Substitutions in a nanobody modelled against uroporphyrin-III C-methyltransferase

The target was uroporphyrin-III C-methyltransferase from Rhodococcus: MGPIELVRAYDARGTKKTSPTFLVDRLWPRGIAKADLDCDAWIKEVAPSTQLRTWFGHQADRFPEFRTRYLQELDTNRAAAQPIVEAARNGTVVLLYSAKDLEHNQAVVLREWISNQF

The starting nanobody, numbered sequentially along its chain, was: QVQLQESGGGLVQPGGSLRLSCAASGDISNIQFEGWYRQAPGHQRELVAVKFYKGFEIYTESVKGRFTISRDNARKMVYLQMNSLKPEDTAVYYCNARLLVTIGGEPYSTSYWGQGTQVTVSS

The two are predicted to dock like this:
Amino acid sequence: MGPIELVRAYDARGTKKTSPTFLVDRLWPRGIAKADLDCDAWIKEVAPSTQLRTWFGHQADRFPEFRTRYLQELDTNRAAAQPIVEAARNGTVVLLYSAKDLEHNQAVVLREWISNQF
Amino acid sequence: QVQLQESGGGLVQPGGSLRLSCAASGDISNIQFEGWYRQAPGHQRELVAVKFYKGFEIYTESVKGRFTISRDNARKMVYLQMNSLKPEDTAVYYCNARLLVTIGGEPYSTSYWGQGTQVTVSS
């Protein structure tokens, strides 16, 4: 399994990808045109459910419960993540996300979940 | 709208080969990836092989070296060449495509599936 790099979509805007790159938000990043985000796929189905995302509301103190619930969602919808899991088996992958909090976001949890599939 | 139709499934002996085809109709100009999944009775649907428009392919570990995905852009066809088939490859195989389109200036992701084609590898 290769490294799983987490990159904010706003930091990747206008740059050329060098590894398999996936957008893992449920919503397209606000203010980024399709042409400005170089990714191999937008896999919104792997993102937290709308209910869980809205409940979390980017509140860092809710992150432990968010993590637990999101891991459960991923376990019940494994097929959505399979393109990312298989890409990660073969080398470095990049997960793009929009959250401003670099440590308390869904991409951190998704990386953990993907790593546990090996 | 996009429609996908698989063909080429059938009954084959272990060690044999099959070539699956997926014909696409409609506007496929915004494909991000396309490929093949399979589902055996009592199992969840699993990825077999995916070809990304931007030039890389992925395969599930159990089919590496035996299966090859390819695309004919002019004919709107995706193929899965399956060699050295094993009884464990018995499943319904589904063609899948994911598109990223723009509707009213906003990006929109959509996924399309075929109806499936049966592959049976006799033991």

All structures and changes in binding were computed, and none was measured.

Step 1. Relative to the starting design, which served as the first reference, N30G+T102I made the nanobody an about equivalent predicted binder. In CDR1, G30 gave up the hydrogen bond from N30 to target K34, while in CDR3 the more hydrophobic I102 rested against that lysine, which T102 had only grazed. The backbone of binder L100 also lost its hydrogen bond to K34. These gains and losses may have offset each other, and the reference was kept.

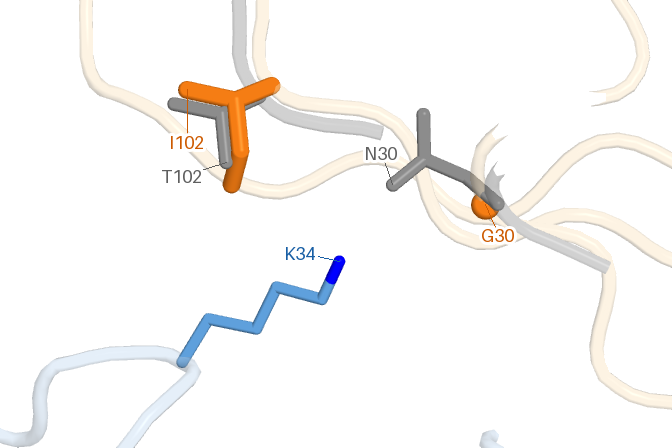
N30G and T102I beside target K34, with old side chains in gray, new ones in orange and target residues in blue. Here and below, any dashes link polar atoms that lie close in one sampled model; the text counts only contacts that most of the models share.

Step 2. Against the target, I58V+L100F made for a better predicted binder. In CDR2, the shorter V58 retained target E86 and A87 but released P83, which binder F33 now contacted. In CDR3, F100 met the same target residues as leucine had, W28, K34 and W42, without the backbone hydrogen bond to K34. An aromatic ring plausibly suits two tryptophans and a lysine's hydrocarbon stem, although neither substitution could be credited alone. This design became the reference.

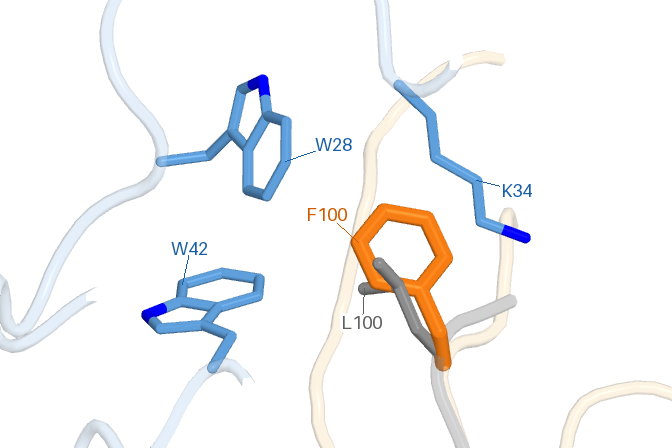
L100F with target W28, K34 and W42.

Step 3. Introduced into CDR2, F52W+K54I gave a predicted affinity that was severely compromised. W52 kept the contacts of F52 with target F22 and D40 and added P83. I54, however, could form neither the lysine's salt bridge with target D38 nor its hydrogen bond to the C39 backbone. Binder F56 and V58 also lost target D40 and A87, respectively. Removing a positive charge from this acidic loop was a likely cost, and the bulkier ring may have displaced its neighbours. The pair was discarded.

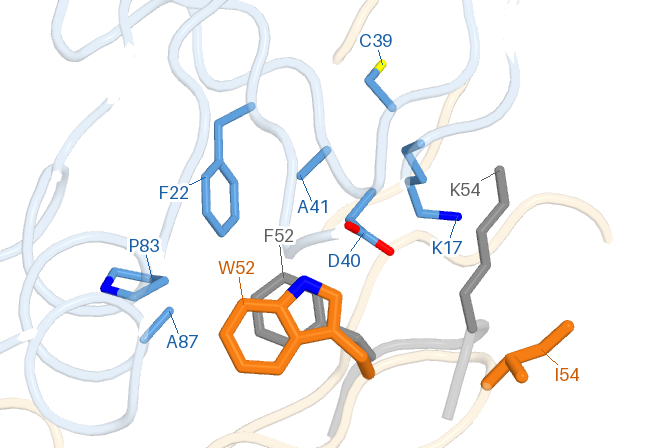
F52W and K54I with target K17, F22, C39, D40, A41, P83 and A87.

Step 4. Compared with the reference, F52T+S109L made the nanobody a much poorer predicted binder. The small T52 lost target F22 and scarcely reached D40. In CDR3, L109 lay against target W42 and K44, but the hydrogen bond from S109 to the W42 backbone disappeared. Either the missing aromatic surface or the missing hydroxyl could have accounted for the decline, and neither substitution was retained.

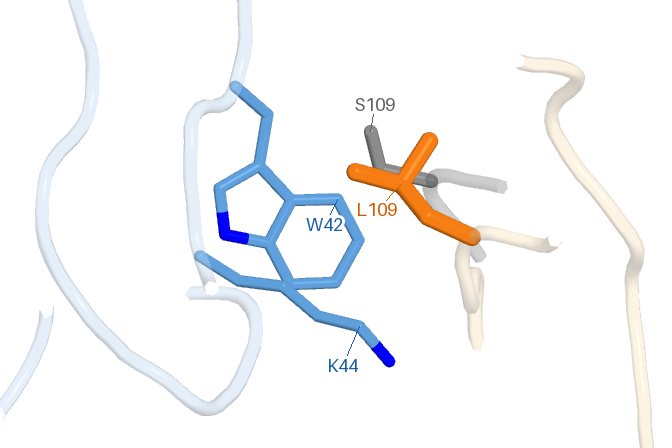
S109L with target W42 and K44.

Step 5. F52L+P107H made for a far worse binder in the prediction. L52 still contacted target F22 and D40, and H107 in CDR3 added target K34 to the proline's contact with W28. The main losses were in CDR1, where binder Q32 and F33 both left target A41, and Q32 lost its hydrogen bond to the W42 backbone. A changed shape at 52 or the loss of a rigid proline may have shifted the loops. The reference stood.

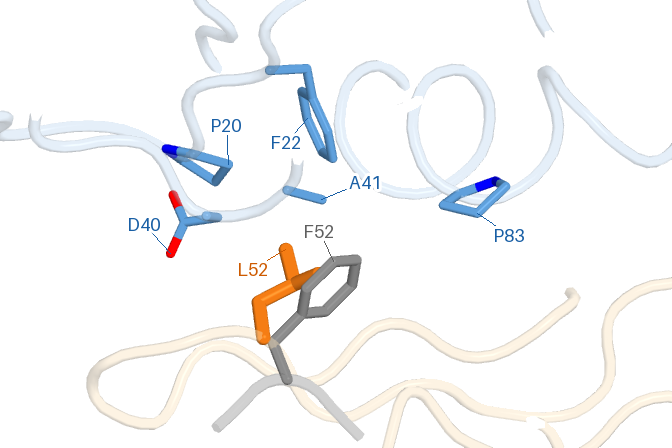
F52L with target P20, F22, D40, A41 and P83.

Step 6. With R98P+S111Y in CDR3, the expected affinity was heavily compromised. R98 had formed a hydrogen bond to the backbone of target W42 and a salt bridge with E45, whereas P98 made no lasting contact. Y111 reached target E45 from a previously unengaged position, but this evidently did not compensate. Proline lacks both charge and hydrogen-bond donors, and it may also have distorted the base of the loop. The pair was dropped.

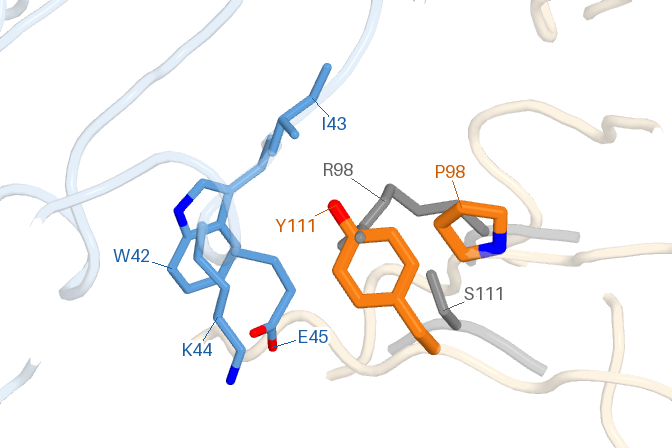
R98P and S111Y with target W42, I43, K44 and E45.

Step 7. Relative to the reference, F52V+F56N made the nanobody a much weaker predicted binder. V52 held target F22 but lost D40, and the small, polar N56 lost both P20 and D40. The salt bridge between binder K54 and target D38 also broke. The two CDR2 rings therefore appeared to cover this patch and perhaps to position the lysine between them. Both phenylalanines were kept.

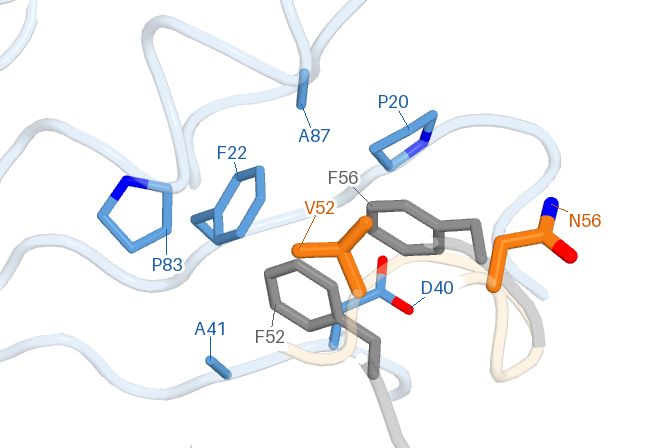
F52V and F56N with target P20, F22, D40, A41, P83 and A87.

Step 8. Y108W+S109R made for a far worse modelled binder. In CDR3, Y108 had lightly brushed target W42, and S109 had lain against it and hydrogen-bonded to its backbone. Neither replacement maintained contact with the target. The two large side chains may not have fitted, and arginine would have brought a positive charge near target K44. The reference was unchanged.

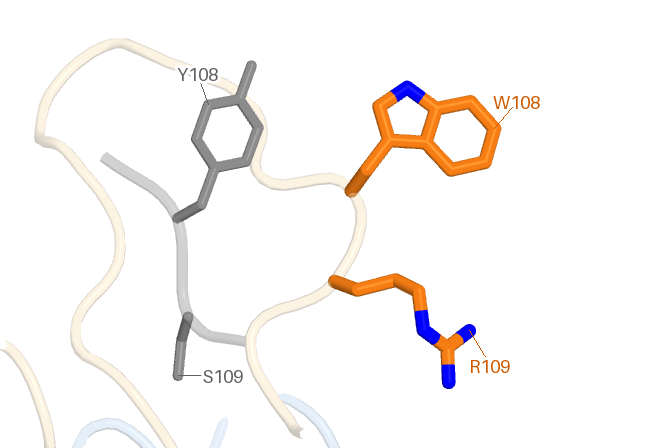
Y108W and S109R, with the old binder superimposed on the new pose and no target residue near enough to be drawn.

Step 9. Introduced into CDR3, F100R+S111N gave a predicted affinity that was roughly conserved. R100 lost target W42 but stayed against W28 and K34, and N111 made only a marginal contact with target E45. Arginine's long stem and flat guanidinium group can lie along a tryptophan, which may explain why an aromatic ring was not essential at 100. The pair was not adopted.

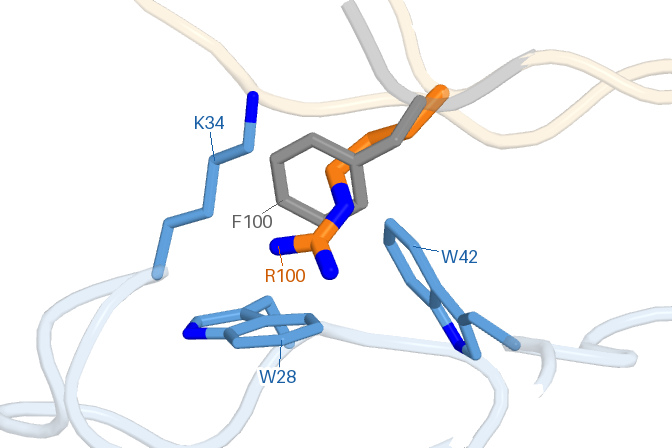
F100R with target W28, K34 and W42.

Step 10. Compared with the reference, Q32M+R98Y left the nanobody an approximately equivalent predicted binder. In CDR1, M32 kept target A41 and exchanged the glutamine's hydrogen bond to the W42 backbone for nonpolar contact with that residue. Y98 lost the salt bridge with target E45, but hydrogen-bonded to E45 and the backbones of W42 and K44, with its ring against W42, I43 and E45. Unlike proline, tyrosine seemed able to replace the charge with other interactions. The reference was retained.

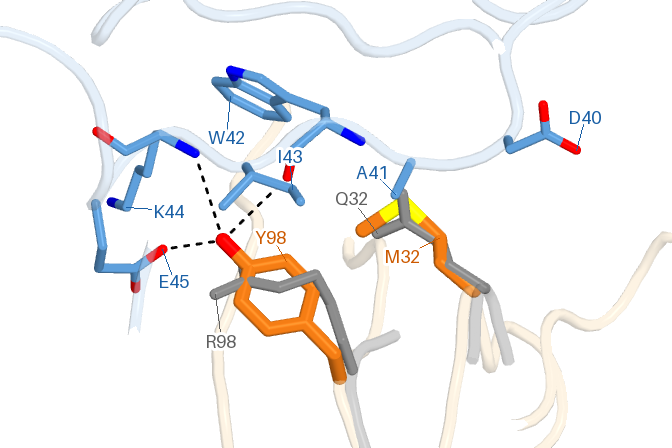
Q32M and R98Y with target D40, A41, W42, I43, K44 and E45.

Step 11. Against the target, F33K+V58L made for a much worse predicted binder. In CDR1, K33 kept target P83 but lost A41, while L58 added P83 to the valine's contacts with E86 and A87. Placing a charge where a ring had bridged two nonpolar residues was the more plausible cost, though crowding by leucine could not be excluded. Neither substitution was carried forward.

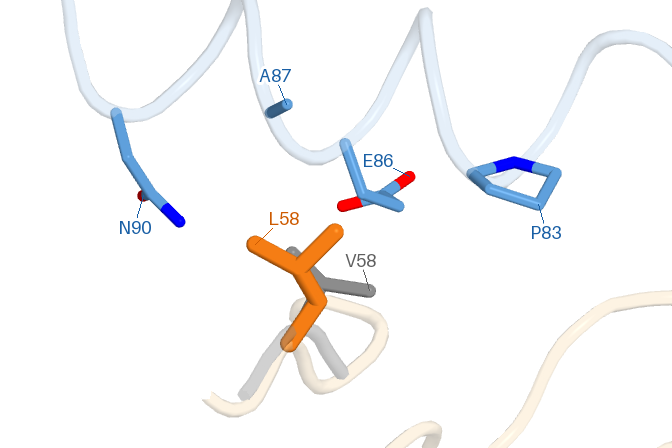
V58L with target P83, E86, A87 and N90.

Step 12. With F56Y+F100L, the computed affinity was essentially conserved. Y56 contacted target P20 and D40 as phenylalanine had, suggesting that the site tolerated a hydroxyl on the ring. L100 kept target W28, K34 and W42 and restored the backbone hydrogen bond to K34. This near-neutral reversion cast doubt on L100F as the sole source of the gain in step 2. The reference stayed in place.

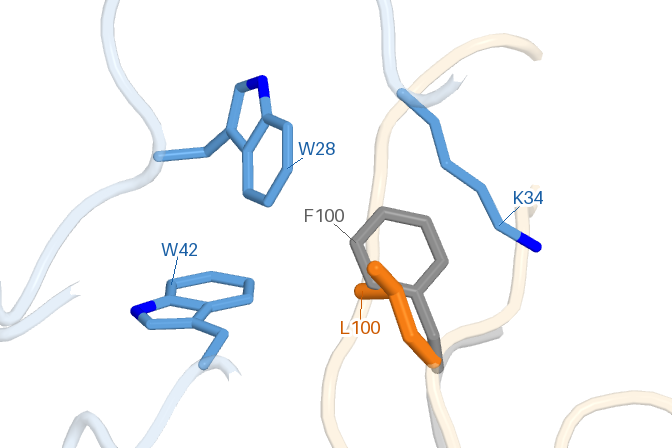
F100L with target W28, K34 and W42.

Step 13. Relative to the reference, N30Y+F100D made the nanobody a far poorer predicted binder. Y30 lost what had been only a faint contact with target K34. D100 formed a salt bridge with that lysine but no longer reached W28 or W42. Because leucine, phenylalanine and arginine had all contacted W28, covering this tryptophan seemed to matter more than pairing with the nearby charge. The pair was discarded.

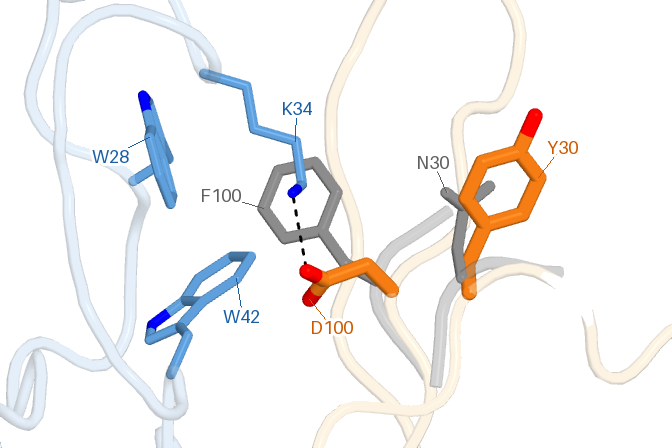
N30Y and F100D with target W28, K34 and W42.

Step 14. R98K+S109H made for a much worse binder in the model. K98 preserved the salt bridge with target E45, and H109 lay against W42 and K44, but both positions lost their hydrogen bonds to the W42 backbone. Together with the tolerance of tyrosine at 98, this suggested that bonding to the target's main chain counted for more than positive charge alone. Neither substitution was kept.

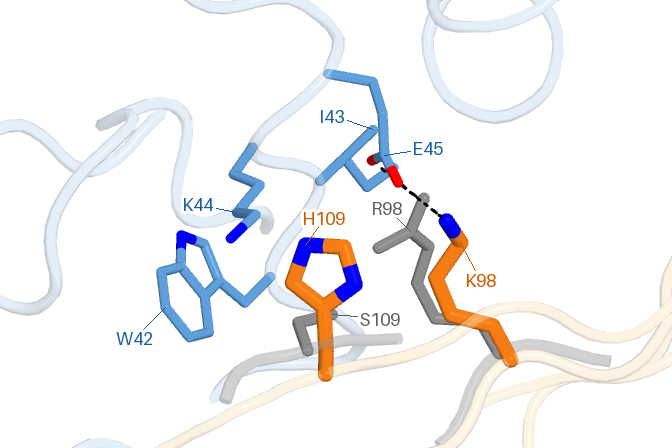
R98K and S109H with target W42, I43, K44 and E45.

Step 15. Introduced into the binder, V58A+Y108F gave a predicted affinity that was sharply compromised. A58 retained target E86 but lost A87, while F108 remained peripheral, only skimming W42 and K44. Contacts along the target helix were rearranged: binder Y37 gained a hydrogen bond to the A79 backbone, and binder K64 lost its bond to N90. Alanine may have been too small to seat the nanobody as before. The reference stood.

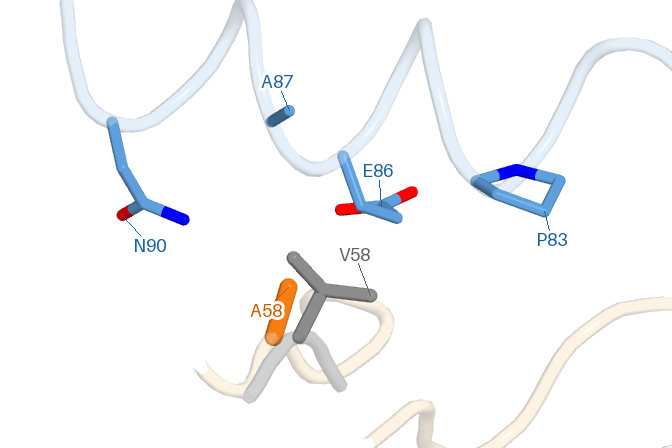
V58A with target P83, E86, A87 and N90.

Step 16. Compared with the reference, Y108M+S109Y made the nanobody a much poorer predicted binder. M108 did not engage the target, and Y109 contacted target W42 and K44 without the serine's hydrogen bond to the W42 backbone. Leucine, arginine, histidine and tyrosine at 109 had now each lost this bond in a much weaker design. That pattern pointed to a preference for serine, although a second substitution was always present. The pair was dropped.

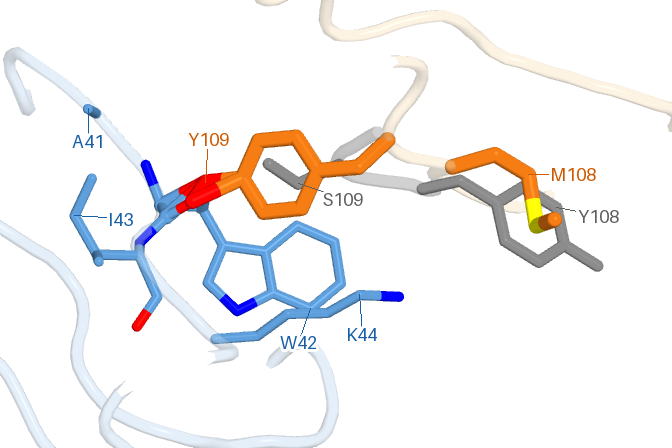
Y108M and S109Y with target A41, W42, I43 and K44.

Step 17. Against the target, Y59F+Y108D made for a better predicted binder. In CDR2, F59 had the same slight contact with target E86 as tyrosine. D108 replaced a marginal contact with target W42 by a salt bridge with K44, and binder R98 gained contact with target I43. The charge pair, which none of the uncharged residues at 108 could supply, was the likeliest explanation, though it was not tested alone. This design became the reference.

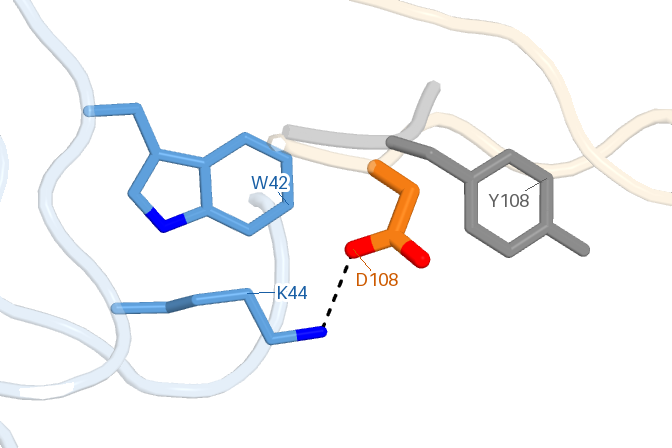
Y108D with target W42 and K44.

Step 18. With N30G+I31V in CDR1, the expected affinity was largely conserved. G30 again removed the hydrogen bond to target K34, and neither isoleucine nor valine at 31 engaged the target. Binder S109 gained contact with target K44. As in step 1, the bond from N30 appeared dispensable. The reference was kept.

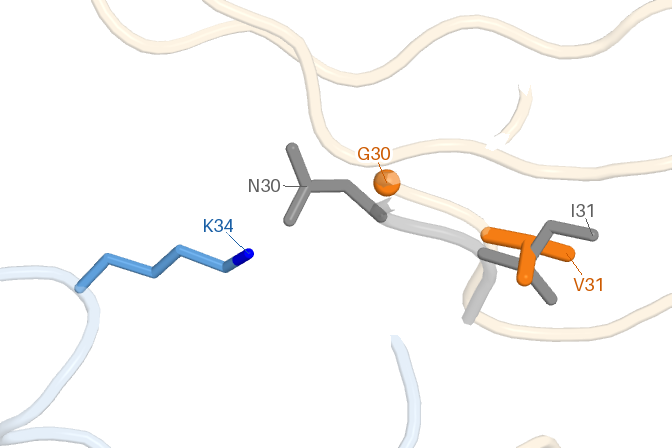
N30G and I31V beside target K34.

The best design came from step 17 and carried I58V+Y59F+L100F+Y108D. It was predicted to bind better than the starting nanobody, with a confidently modelled interface.

Its sequence was: QVQLQESGGGLVQPGGSLRLSCAASGDISNIQFEGWYRQAPGHQRELVAVKFYKGFEVFTESVKGRFTISRDNARKMVYLQMNSLKPEDTAVYYCNARLFVTIGGEPDSTSYWGQGTQVTVSS

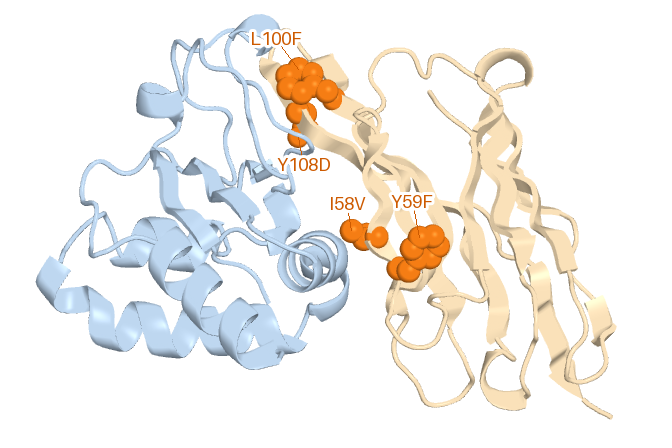
The final complex, with the target in pale blue, the binder in pale orange and side chains that differ from the start as orange spheres.

Because substitutions were made in pairs, preferences at single positions remained inferences. In CDR3, the predictions favored hydrogen bonds to the backbone of target W42, supplied by serine at 109 and by arginine or tyrosine at 98, either of which also engaged E45. They favored a side chain at 100 large enough to cover target W28 (phenylalanine, leucine or arginine) and aspartate at 108 to pair with target K44.

In CDR2, they favored phenylalanine at 52 against target F22 and D40, lysine at 54 beside D38, an aromatic ring at 56 over P20, and valine at 58 against E86 and A87. In CDR1, they favored phenylalanine at 33 between target A41 and P83 and accepted glutamine or methionine at 32, while N30 and I31 seemed to contribute little. Framework residues L47, E61 and K64, which were never varied, completed the interface along the target helix from Q82 to N90.

The predictions argued against replacing F52, removing the charge at 54, placing a charge at 33, enlarging S109, and using proline or lysine at 98. They also disfavored small side chains that gave up nonpolar contact, such as asparagine at 56, alanine at 58 and aspartate at 100, even when a new salt bridge formed in exchange.